# Mutational analysis of an antibody Fv against a DUF551 protein

The target was a DUF551 domain-containing protein from Phyllobacteriaceae.

Target sequence, possibly a single domain: MADRKPIASAPTDGSKVTVLWKDGAGVVSESVGQYRDGAWWVYTDSDTQKKVDPTSWRPVSSDDDDDQ

Starting Fv, numbered sequentially along each chain: VH: EVQLVQSGAEVKKPGESLKISCKGSGYTFTNHNLGWVRQMPGKGLEWMGMILIRESDAYYSEKFKVQVTISADKSISTAYLQWSSLKASDTAMYYCAREAYGFSQMLDYWGQGTLVTVSS VL: DIVMTQTPLSLSVTPGQPASISCRSSQSLRVLPGLDLLHWYLQKPGQSPQLLIYEASKRASGVPDRFSGSGSGTDFTLKISRVEAEDVGVYYCMQDLQTPLTFGQGTKVEIK

The predicted pose of the binder on its target:
Amino acid sequence: MADRKPIASAPTDGSKVTVLWKDGAGVVSESVGQYRDGAWWVYTDSDTQKKVDPTSWRPVSSDDDDDQ
Amino acid sequence: EVQLVQSGAEVKKPGESLKISCKGSGYTFTNHNLGWVRQMPGKGLEWMGMILIRESDAYYSEKFKVQVTISADKSISTAYLQWSSLKASDTAMYYCAREAYGFSQMLDYWGQGTLVTVSS
Amino acid sequence: DIVMTQTPLSLSVTPGQPASISCRSSQSLRVLPGLDLLHWYLQKPGQSPQLLIYEASKRASGVPDRFSGSGSGTDFTLKISRVEAEDVGVYYCMQDLQTPLTFGQGTKVEIK
């Protein structure tokens, strides 16, 4: 995994990033999301995002899997 | 009907300032971000930057960051692109384009373009 | 920056024949299975660009079904099943995974 950064340092311009958050049950999750309307949102499917309160982020992977 | 209406064509000399406009109608202006796209003569499309209308925060492609200023006036549903000192290399067509509502930054509606010609 | 590379840069098509345009990105545009942040635009002569296909394969409102998009990850294709005179113009792919938003170089489609 790439190094994670504090969420305060994440881009807020709509760039997609991978964020880490804990849900209400304390389960740690990591998903692709973005900052919008003063909040963090993660994809749950192609048409749906949910609001989350992340603590850290990393870039979406730039691994070139197509070269394998 | 969603419309983005841009100010008219401009003919300028190097060193002059310029502010061009993009007025949005047919939607809630503050619900959508607005981008600016340059097309140099005979060339492709280049994203210059965007403005978060509700926050009045502008973000720039590094290429354009010191060359232009992006702003908006929410009270008249209008966004602006401006230069303090034009260069001949600024000759291009300039489009404003609306980001889709929701989580996408795809540009779903475009203005008609403003042709800026800078010649000595 | 994510580099978007289109091939071919120019395409001459007999009316009624298919056309195919390729777009490759310098990194994967996939955020979920079935969700790739790749969009296609058409700029007809003398007009503004218009959204044609979004999220790799979804047609924008009012776009005829002869236009289809496919691909995932780094490799994407736009197909026109039967080219019509009104389809002439320059086709651009664009990514919105990260800023700066970047376009391919464009593919000019002409009728021969």

All structures and mutational effects were computed rather than measured.

## Trial 1: heavy-chain p.Arg54Lys/p.Phe103Leu/p.Gln105Asn, light-chain p.Leu35Val

Heavy-chain Arg54 formed a salt bridge with target Asp37, Phe103 lay against target Gln34, Trp41 and Gln49, and Gln105 contacted target Asp13 and Gly14. Light-chain Leu35 touched target Tyr43 and Ser46. The mutant was predicted to bind far more avidly and became the working design.

Lys54 kept the bridge, and Val35 retained target Ser46. Leu103 met target Tyr43 and Ser46, its backbone bonding to target Lys16, while Asn105 hydrogen-bonded to target Lys16 and Gln34. The smaller side chains may have seated the CDR-H3 loop better, although no mutation was isolated.

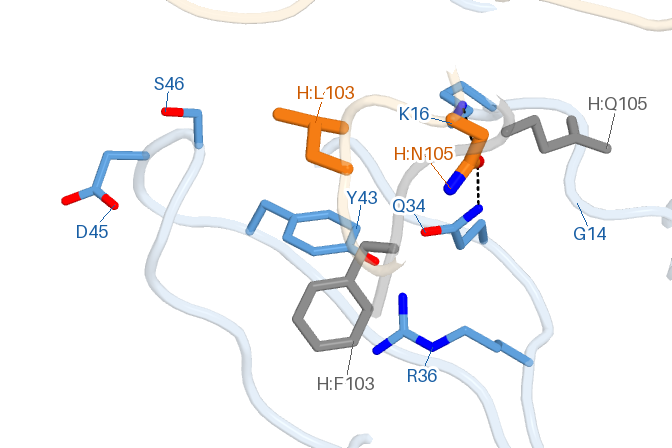
Heavy-chain p.Phe103Leu/p.Gln105Asn (old side chains gray, new orange) with target Lys16, Gln34 and Tyr43 (blue). Each close-up shows one of several predicted models, with close polar atoms joined by dashes; the discussion ignores those that don't recur across predictions.

## Trial 2: heavy-chain p.Tyr59Phe/p.Tyr101Arg/p.Leu103Met

Tyr59 and Tyr101 hydrogen-bonded to target Thr12 and Arg36, respectively, and Leu103 touched target Tyr43 and Ser46. Together, the mutations appeared binding-neutral in the model and were not kept.

Met103 preserved leucine's contacts, whereas Phe59 lost its hydrogen bond. Arg101 paired with target Asp37 but approached target Arg36, so attraction and repulsion may have cancelled.

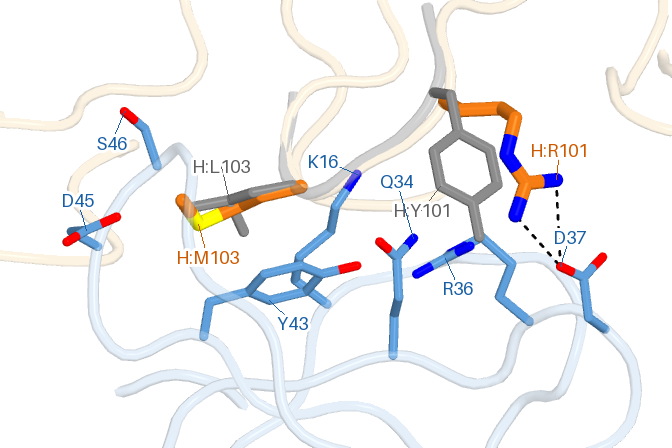
Heavy-chain p.Tyr101Arg/p.Leu103Met with target Arg36, Asp37 and Tyr43.

## Trial 3: heavy-chain p.Lys54Gln/p.Leu103Val/p.Asn105Tyr, light-chain p.Thr99Ile

Heavy-chain Lys54 paired with target Asp37, and Leu103 and Asn105 bonded to target Lys16. Light-chain Thr99 bonded to target Asp13 and Ser15. With these mutations, the Fv was expected to bind far worse, and the working design stood.

No reliable pose emerged. Lost polar bonds or crowding by Tyr105 were possible causes.

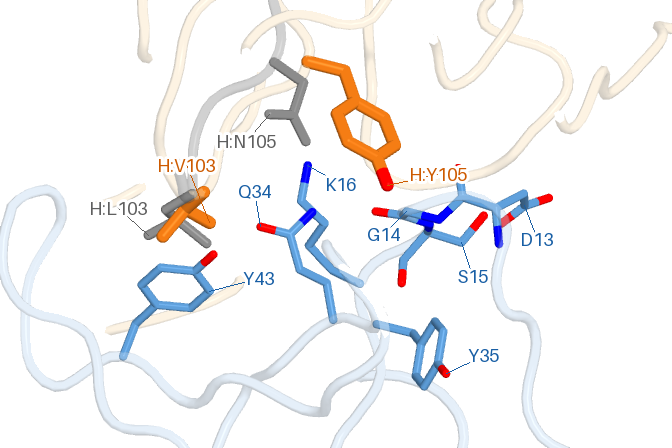
Heavy-chain p.Leu103Val/p.Asn105Tyr overlaid on the earlier pose, with target Lys16, Gln34 and Tyr43.

## Trial 4: heavy-chain p.Tyr101Gly, light-chain p.Leu32Phe/p.Leu37Phe

Heavy-chain Tyr101 engaged target Arg36. Light-chain Leu32 covered target Val32, Tyr43 and Asp45, and Leu37 touched target Lys16. Predicted affinity fell sharply, and the mutations were discarded.

The complex could not be placed confidently. Glycine removed a contacting ring, and the phenylalanines may have been too bulky.

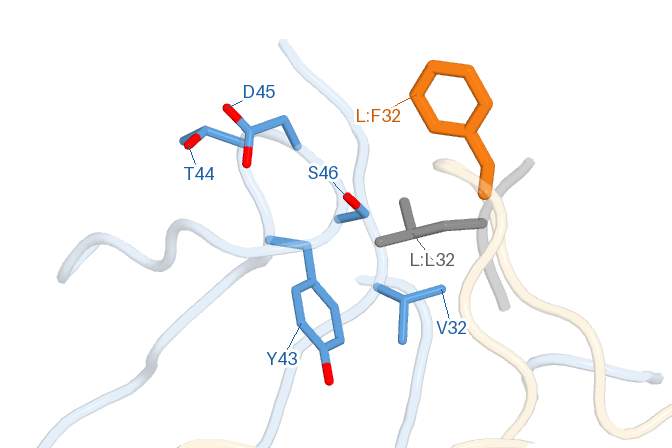
Light-chain p.Leu32Phe with target Val32, Tyr43 and Asp45.

## Trial 5: heavy-chain p.Asp57Glu/p.Asn105Gln, light-chain p.Val35Ile

Heavy-chain Asp57 had no stable contact, Asn105 bonded to target Lys16 and Gln34, and light-chain Val35 touched target Ser46. The mutant was predicted to bind far less avidly and was dropped.

Glu57 remained unengaged, Gln105 kept both partners, and Ile35 added target Asp45. However, heavy-chain Glu55 and light-chain Lys58 each lost a hydrogen bond, and light-chain Asp96 lost its salt bridge to target Lys16. The longer side chains may have displaced neighboring loops.

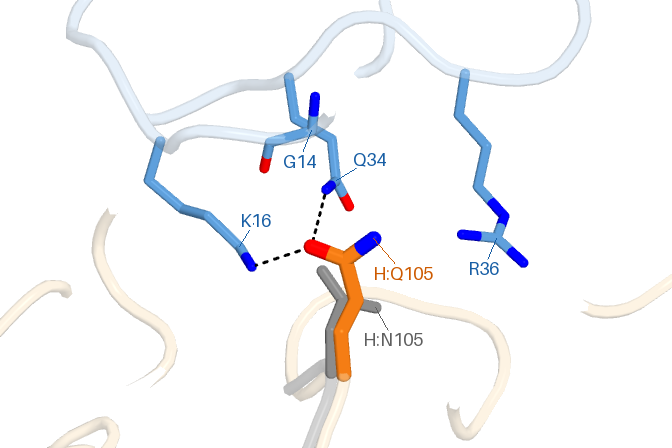
Heavy-chain p.Asn105Gln with target Lys16 and Gln34.

## Trial 6: heavy-chain p.Asn105Thr, light-chain p.Leu32Arg/p.Val35Ile

Heavy-chain Asn105 linked target Lys16 and Gln34, while light-chain Leu32 and Val35 covered target Val32, Tyr43, Asp45 and Ser46. In the model, the set appeared to disfavor binding and was not kept.

Thr105 held only target Lys16, Arg32 exchanged its packing for a bond to the target Tyr43 backbone, and Ile35 lacked steady contact. Reduced nonpolar packing and the missing bond probably contributed.

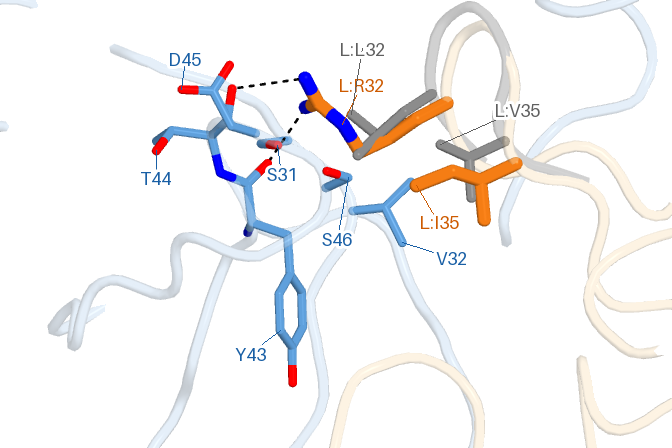
Light-chain p.Leu32Arg/p.Val35Ile with target Val32, Tyr43 and Ser46.

## Trial 7: heavy-chain p.Tyr101Val/p.Asn105Arg, light-chain p.Val31Ala/p.Asp96Asn

Heavy-chain Tyr101 engaged target Arg36, and light-chain Val31 touched target Val32. Heavy-chain Asn105 and light-chain Asp96 both held target Lys16. With these mutations, the Fv was expected to bind far worse, so they were rejected.

The pose was uncertain. Adding positive charge and removing negative charge beside target Lys16 may have caused repulsion.

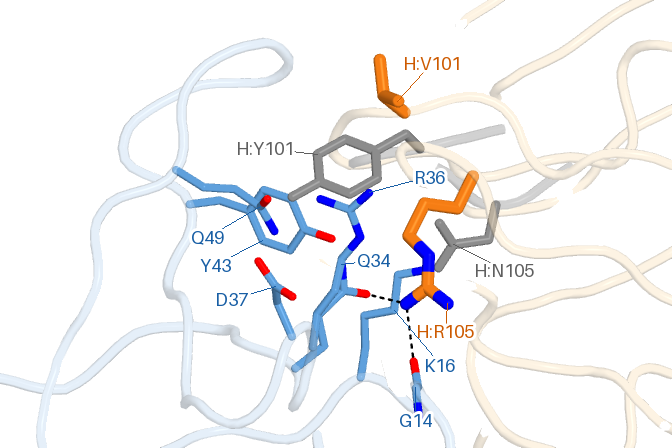
Heavy-chain p.Tyr101Val/p.Asn105Arg with target Lys16, Gln34 and Arg36.

## Trial 8: heavy-chain p.Gly102Leu, light-chain p.Leu32Asp/p.Val35Thr

Heavy-chain Gly102 grazed target Gln34, Arg36 and Tyr43. Light-chain Leu32 covered target Val32, Tyr43 and Asp45, and Val35 met target Ser46. Computed affinity dropped steeply, leaving the working design unchanged.

No dependable arrangement was found. Leu102 may have lacked room, and Asp32 could have repelled target Asp45.

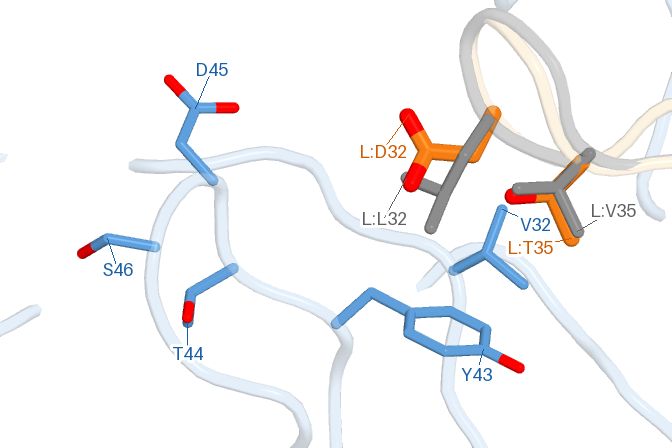
Light-chain p.Leu32Asp/p.Val35Thr with target Tyr43, Asp45 and Ser46.

## Trial 9: heavy-chain p.Lys54Asn/p.Tyr59Asn, light-chain p.Asp96Trp/p.Thr99Val

Heavy-chain Lys54 and light-chain Asp96 formed salt bridges with target Asp37 and Lys16, respectively. Heavy-chain Tyr59 bonded to target Thr12, and light-chain Thr99 to target Asp13. The mutant was predicted to bind much as the working design did and was not adopted.

Those bonds disappeared, but Trp96 and Val99 kept their backbone bonds to target Lys16 and Ser15. New packing of Trp96 against target Gly14 and Ser15 may have compensated.

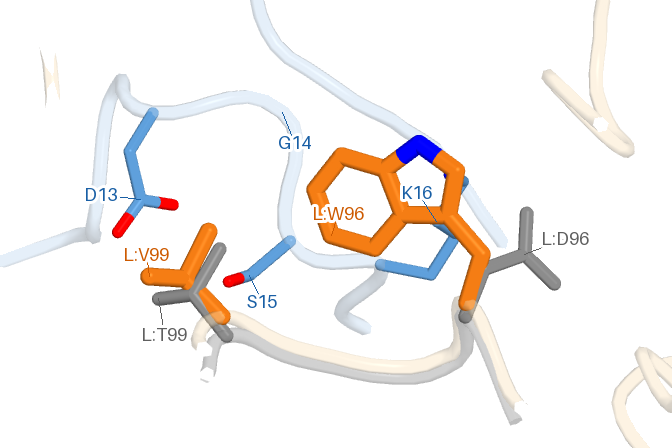
Light-chain p.Asp96Trp/p.Thr99Val with target Asp13, Gly14, Ser15 and Lys16.

## Trial 10: light-chain p.Gly34Asn/p.Asp36Asn/p.Leu101Tyr

None of the original residues contacted the target steadily. Together, the mutations appeared to favor binding in the model, and all three entered the working design.

Both asparagines remained unengaged, and light-chain Tyr101 only brushed target Asp13, Gly14 and Lys16. Light-chain Val35 and Leu97 lost some packing. The contacts did not explain the gain.

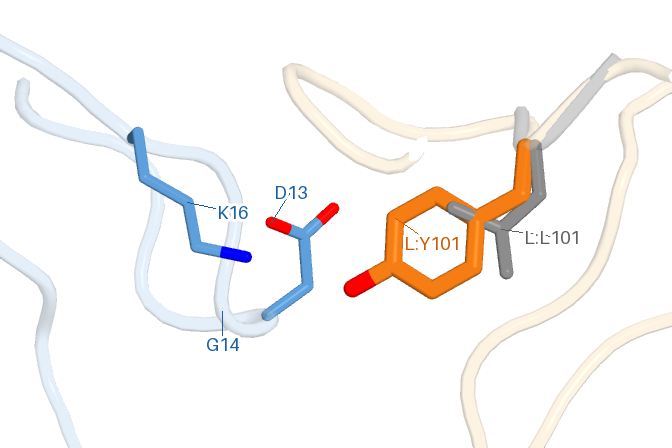
Light-chain p.Leu101Tyr with target Asp13, Gly14 and Lys16.

## Trial 11: heavy-chain p.Tyr59Leu, light-chain p.Val31Tyr/p.Val35Lys

Heavy-chain Tyr59 contacted target Thr12 and Asp13. Light-chain Val31 rested on target Val32, and Val35 grazed target Ser46. Once mutated, the Fv was expected to bind far worse and was set aside.

Its placement was unreliable. Heavy-chain position 59 had tolerated other replacements, so the bulk of Tyr31 or the charge of Lys35 seemed likelier causes.

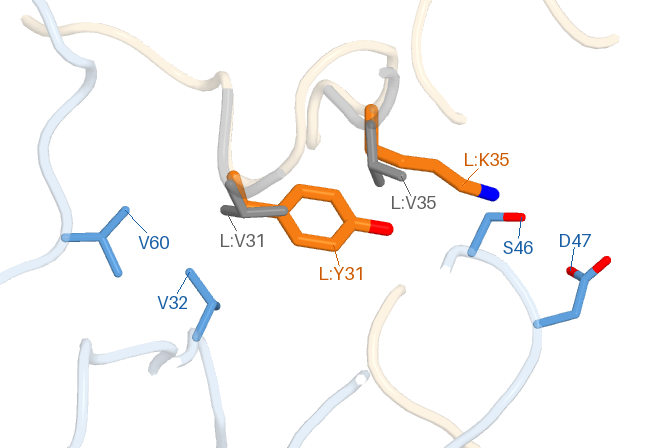
Light-chain p.Val31Tyr/p.Val35Lys with target Val32 and Ser46.

## Trial 12: heavy-chain p.Leu103Trp, light-chain p.Leu97Asp/p.Gln98Glu

Heavy-chain Leu103 lay against target Val32, Tyr43 and Ser46. Light-chain Leu97 contacted target Lys16 and Val60, and Gln98 brushed target Ser15. The set appeared to disfavor modelled binding strongly and was discarded.

New contacts could not be assigned. Tryptophan may have overfilled a site suited to leucine or methionine, while Asp97 offered little nonpolar surface.

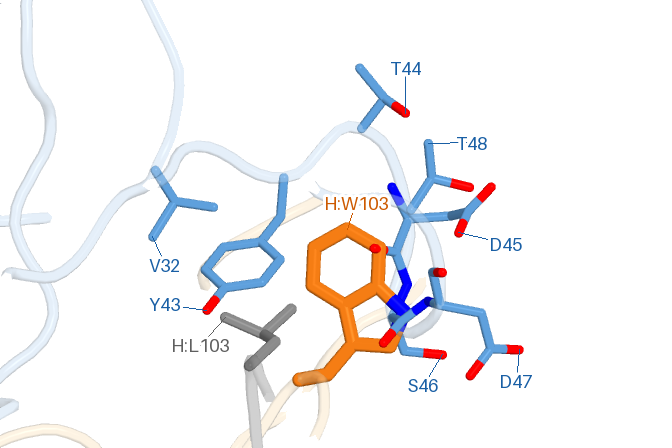
Heavy-chain p.Leu103Trp overlaid on the earlier pose, with target Val32, Tyr43 and Ser46.

## Trial 13: heavy-chain p.Asp57Lys/p.Asn105Gln, light-chain p.Tyr101Leu

Heavy-chain Asp57 was unengaged, Asn105 bonded to target Lys16 and Gln34, and light-chain Tyr101 skimmed target Asp13, Gly14 and Lys16. Predicted affinity went down, and the mutations were not kept.

Lys57 and Leu101 made no stable contacts. Gln105 kept both partners, but heavy-chain Glu55 lost a hydrogen bond and light-chain Asp96 its salt bridge, again suggesting that glutamine disturbed its surroundings.

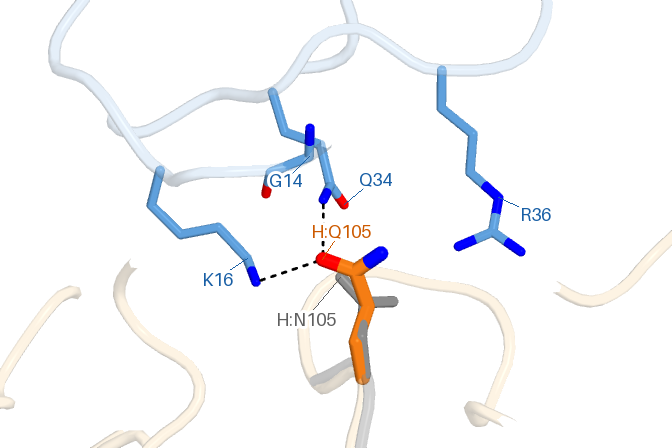
Heavy-chain p.Asn105Gln with target Gly14, Lys16 and Gln34.

## Trial 14: heavy-chain p.Tyr101Trp/p.Asn105Gln, light-chain p.Glu55Gln/p.Gln98Asn

Heavy-chain Tyr101 bonded to target Arg36 and Asp37, and Asn105 to target Lys16 and Gln34. Light-chain Glu55 bonded to target Ser46, and Gln98 grazed target Ser15. The mutant was predicted to bind less avidly and was rejected.

Trp101 packed more widely, reaching target Trp41 and Gln49. This apparently failed to offset lost side-chain bonds to target Gln34, Arg36 and Ser46, and the light-chain Asp96 bridge broke again.

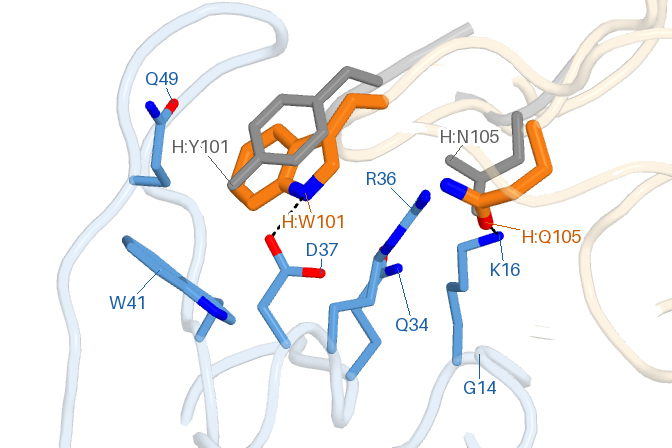
Heavy-chain p.Tyr101Trp/p.Asn105Gln with target Lys16, Arg36 and Trp41.

## Trial 15: heavy-chain p.Tyr59Arg, light-chain p.Val31Leu/p.Leu32Lys/p.Glu55Thr

Heavy-chain Tyr59 bonded to target Thr12. Light-chain Val31 and Leu32 covered target Val32, and Glu55 bonded to target Ser46. With these mutations, the Fv was expected to bind far worse, and the working design stood.

No convincing pose resulted. Placing charged Lys32 on a largely nonpolar patch may have contributed.

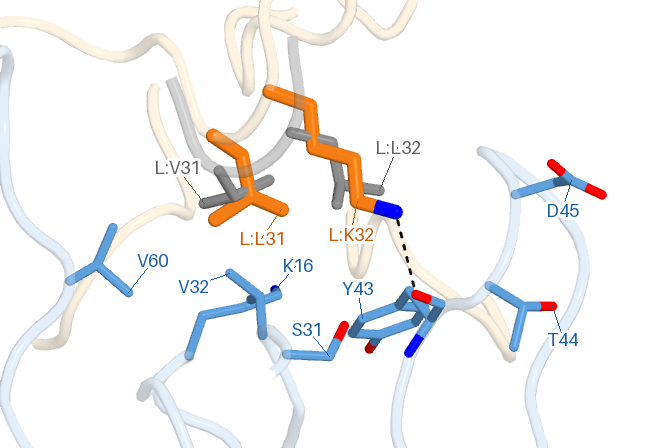
Light-chain p.Val31Leu/p.Leu32Lys with target Val32, Tyr43 and Asp45.

## Final design and target preferences

The best design combined heavy-chain p.Arg54Lys/p.Phe103Leu/p.Gln105Asn with light-chain p.Gly34Asn/p.Leu35Val/p.Asp36Asn/p.Leu101Tyr. It was predicted to bind far better than the starting Fv, with moderate confidence in its interface.

Final sequence: VH: EVQLVQSGAEVKKPGESLKISCKGSGYTFTNHNLGWVRQMPGKGLEWMGMILIKESDAYYSEKFKVQVTISADKSISTAYLQWSSLKASDTAMYYCAREAYGLSNMLDYWGQGTLVTVSS VL: DIVMTQTPLSLSVTPGQPASISCRSSQSLRVLPNVNLLHWYLQKPGQSPQLLIYEASKRASGVPDRFSGSGSGTDFTLKISRVEAEDVGVYYCMQDLQTPYTFGQGTKVEIK

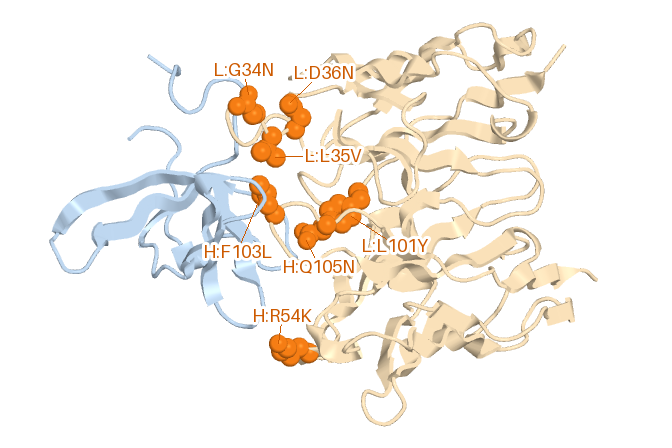
The final complex, with the target pale blue, the Fv pale orange and mutated side chains as orange spheres.

Because mutations always came in groups, individual preferences remained inferences. The predictions favored a polar network around target Lys16 and Gln34, with asparagine at heavy-chain 105, supported by backbone bonds from heavy-chain 103 and light-chain 96, 97 and 99 to target Ser15 and Lys16. Against target Val32 and Tyr43, they favored modest nonpolar side chains: leucine or methionine at heavy-chain 103, valine at light-chain 31 and leucine at light-chain 32. Heavy-chain Lys54, Glu55 and Tyr101 engaged the target around Asp37, although positions 54 and 101 tolerated some change.

The predictions disfavored every combination that replaced heavy-chain Asn105, even with glutamine, put charge or an aromatic ring at light-chain 32, or introduced bulky residues at heavy-chain 102 or 103.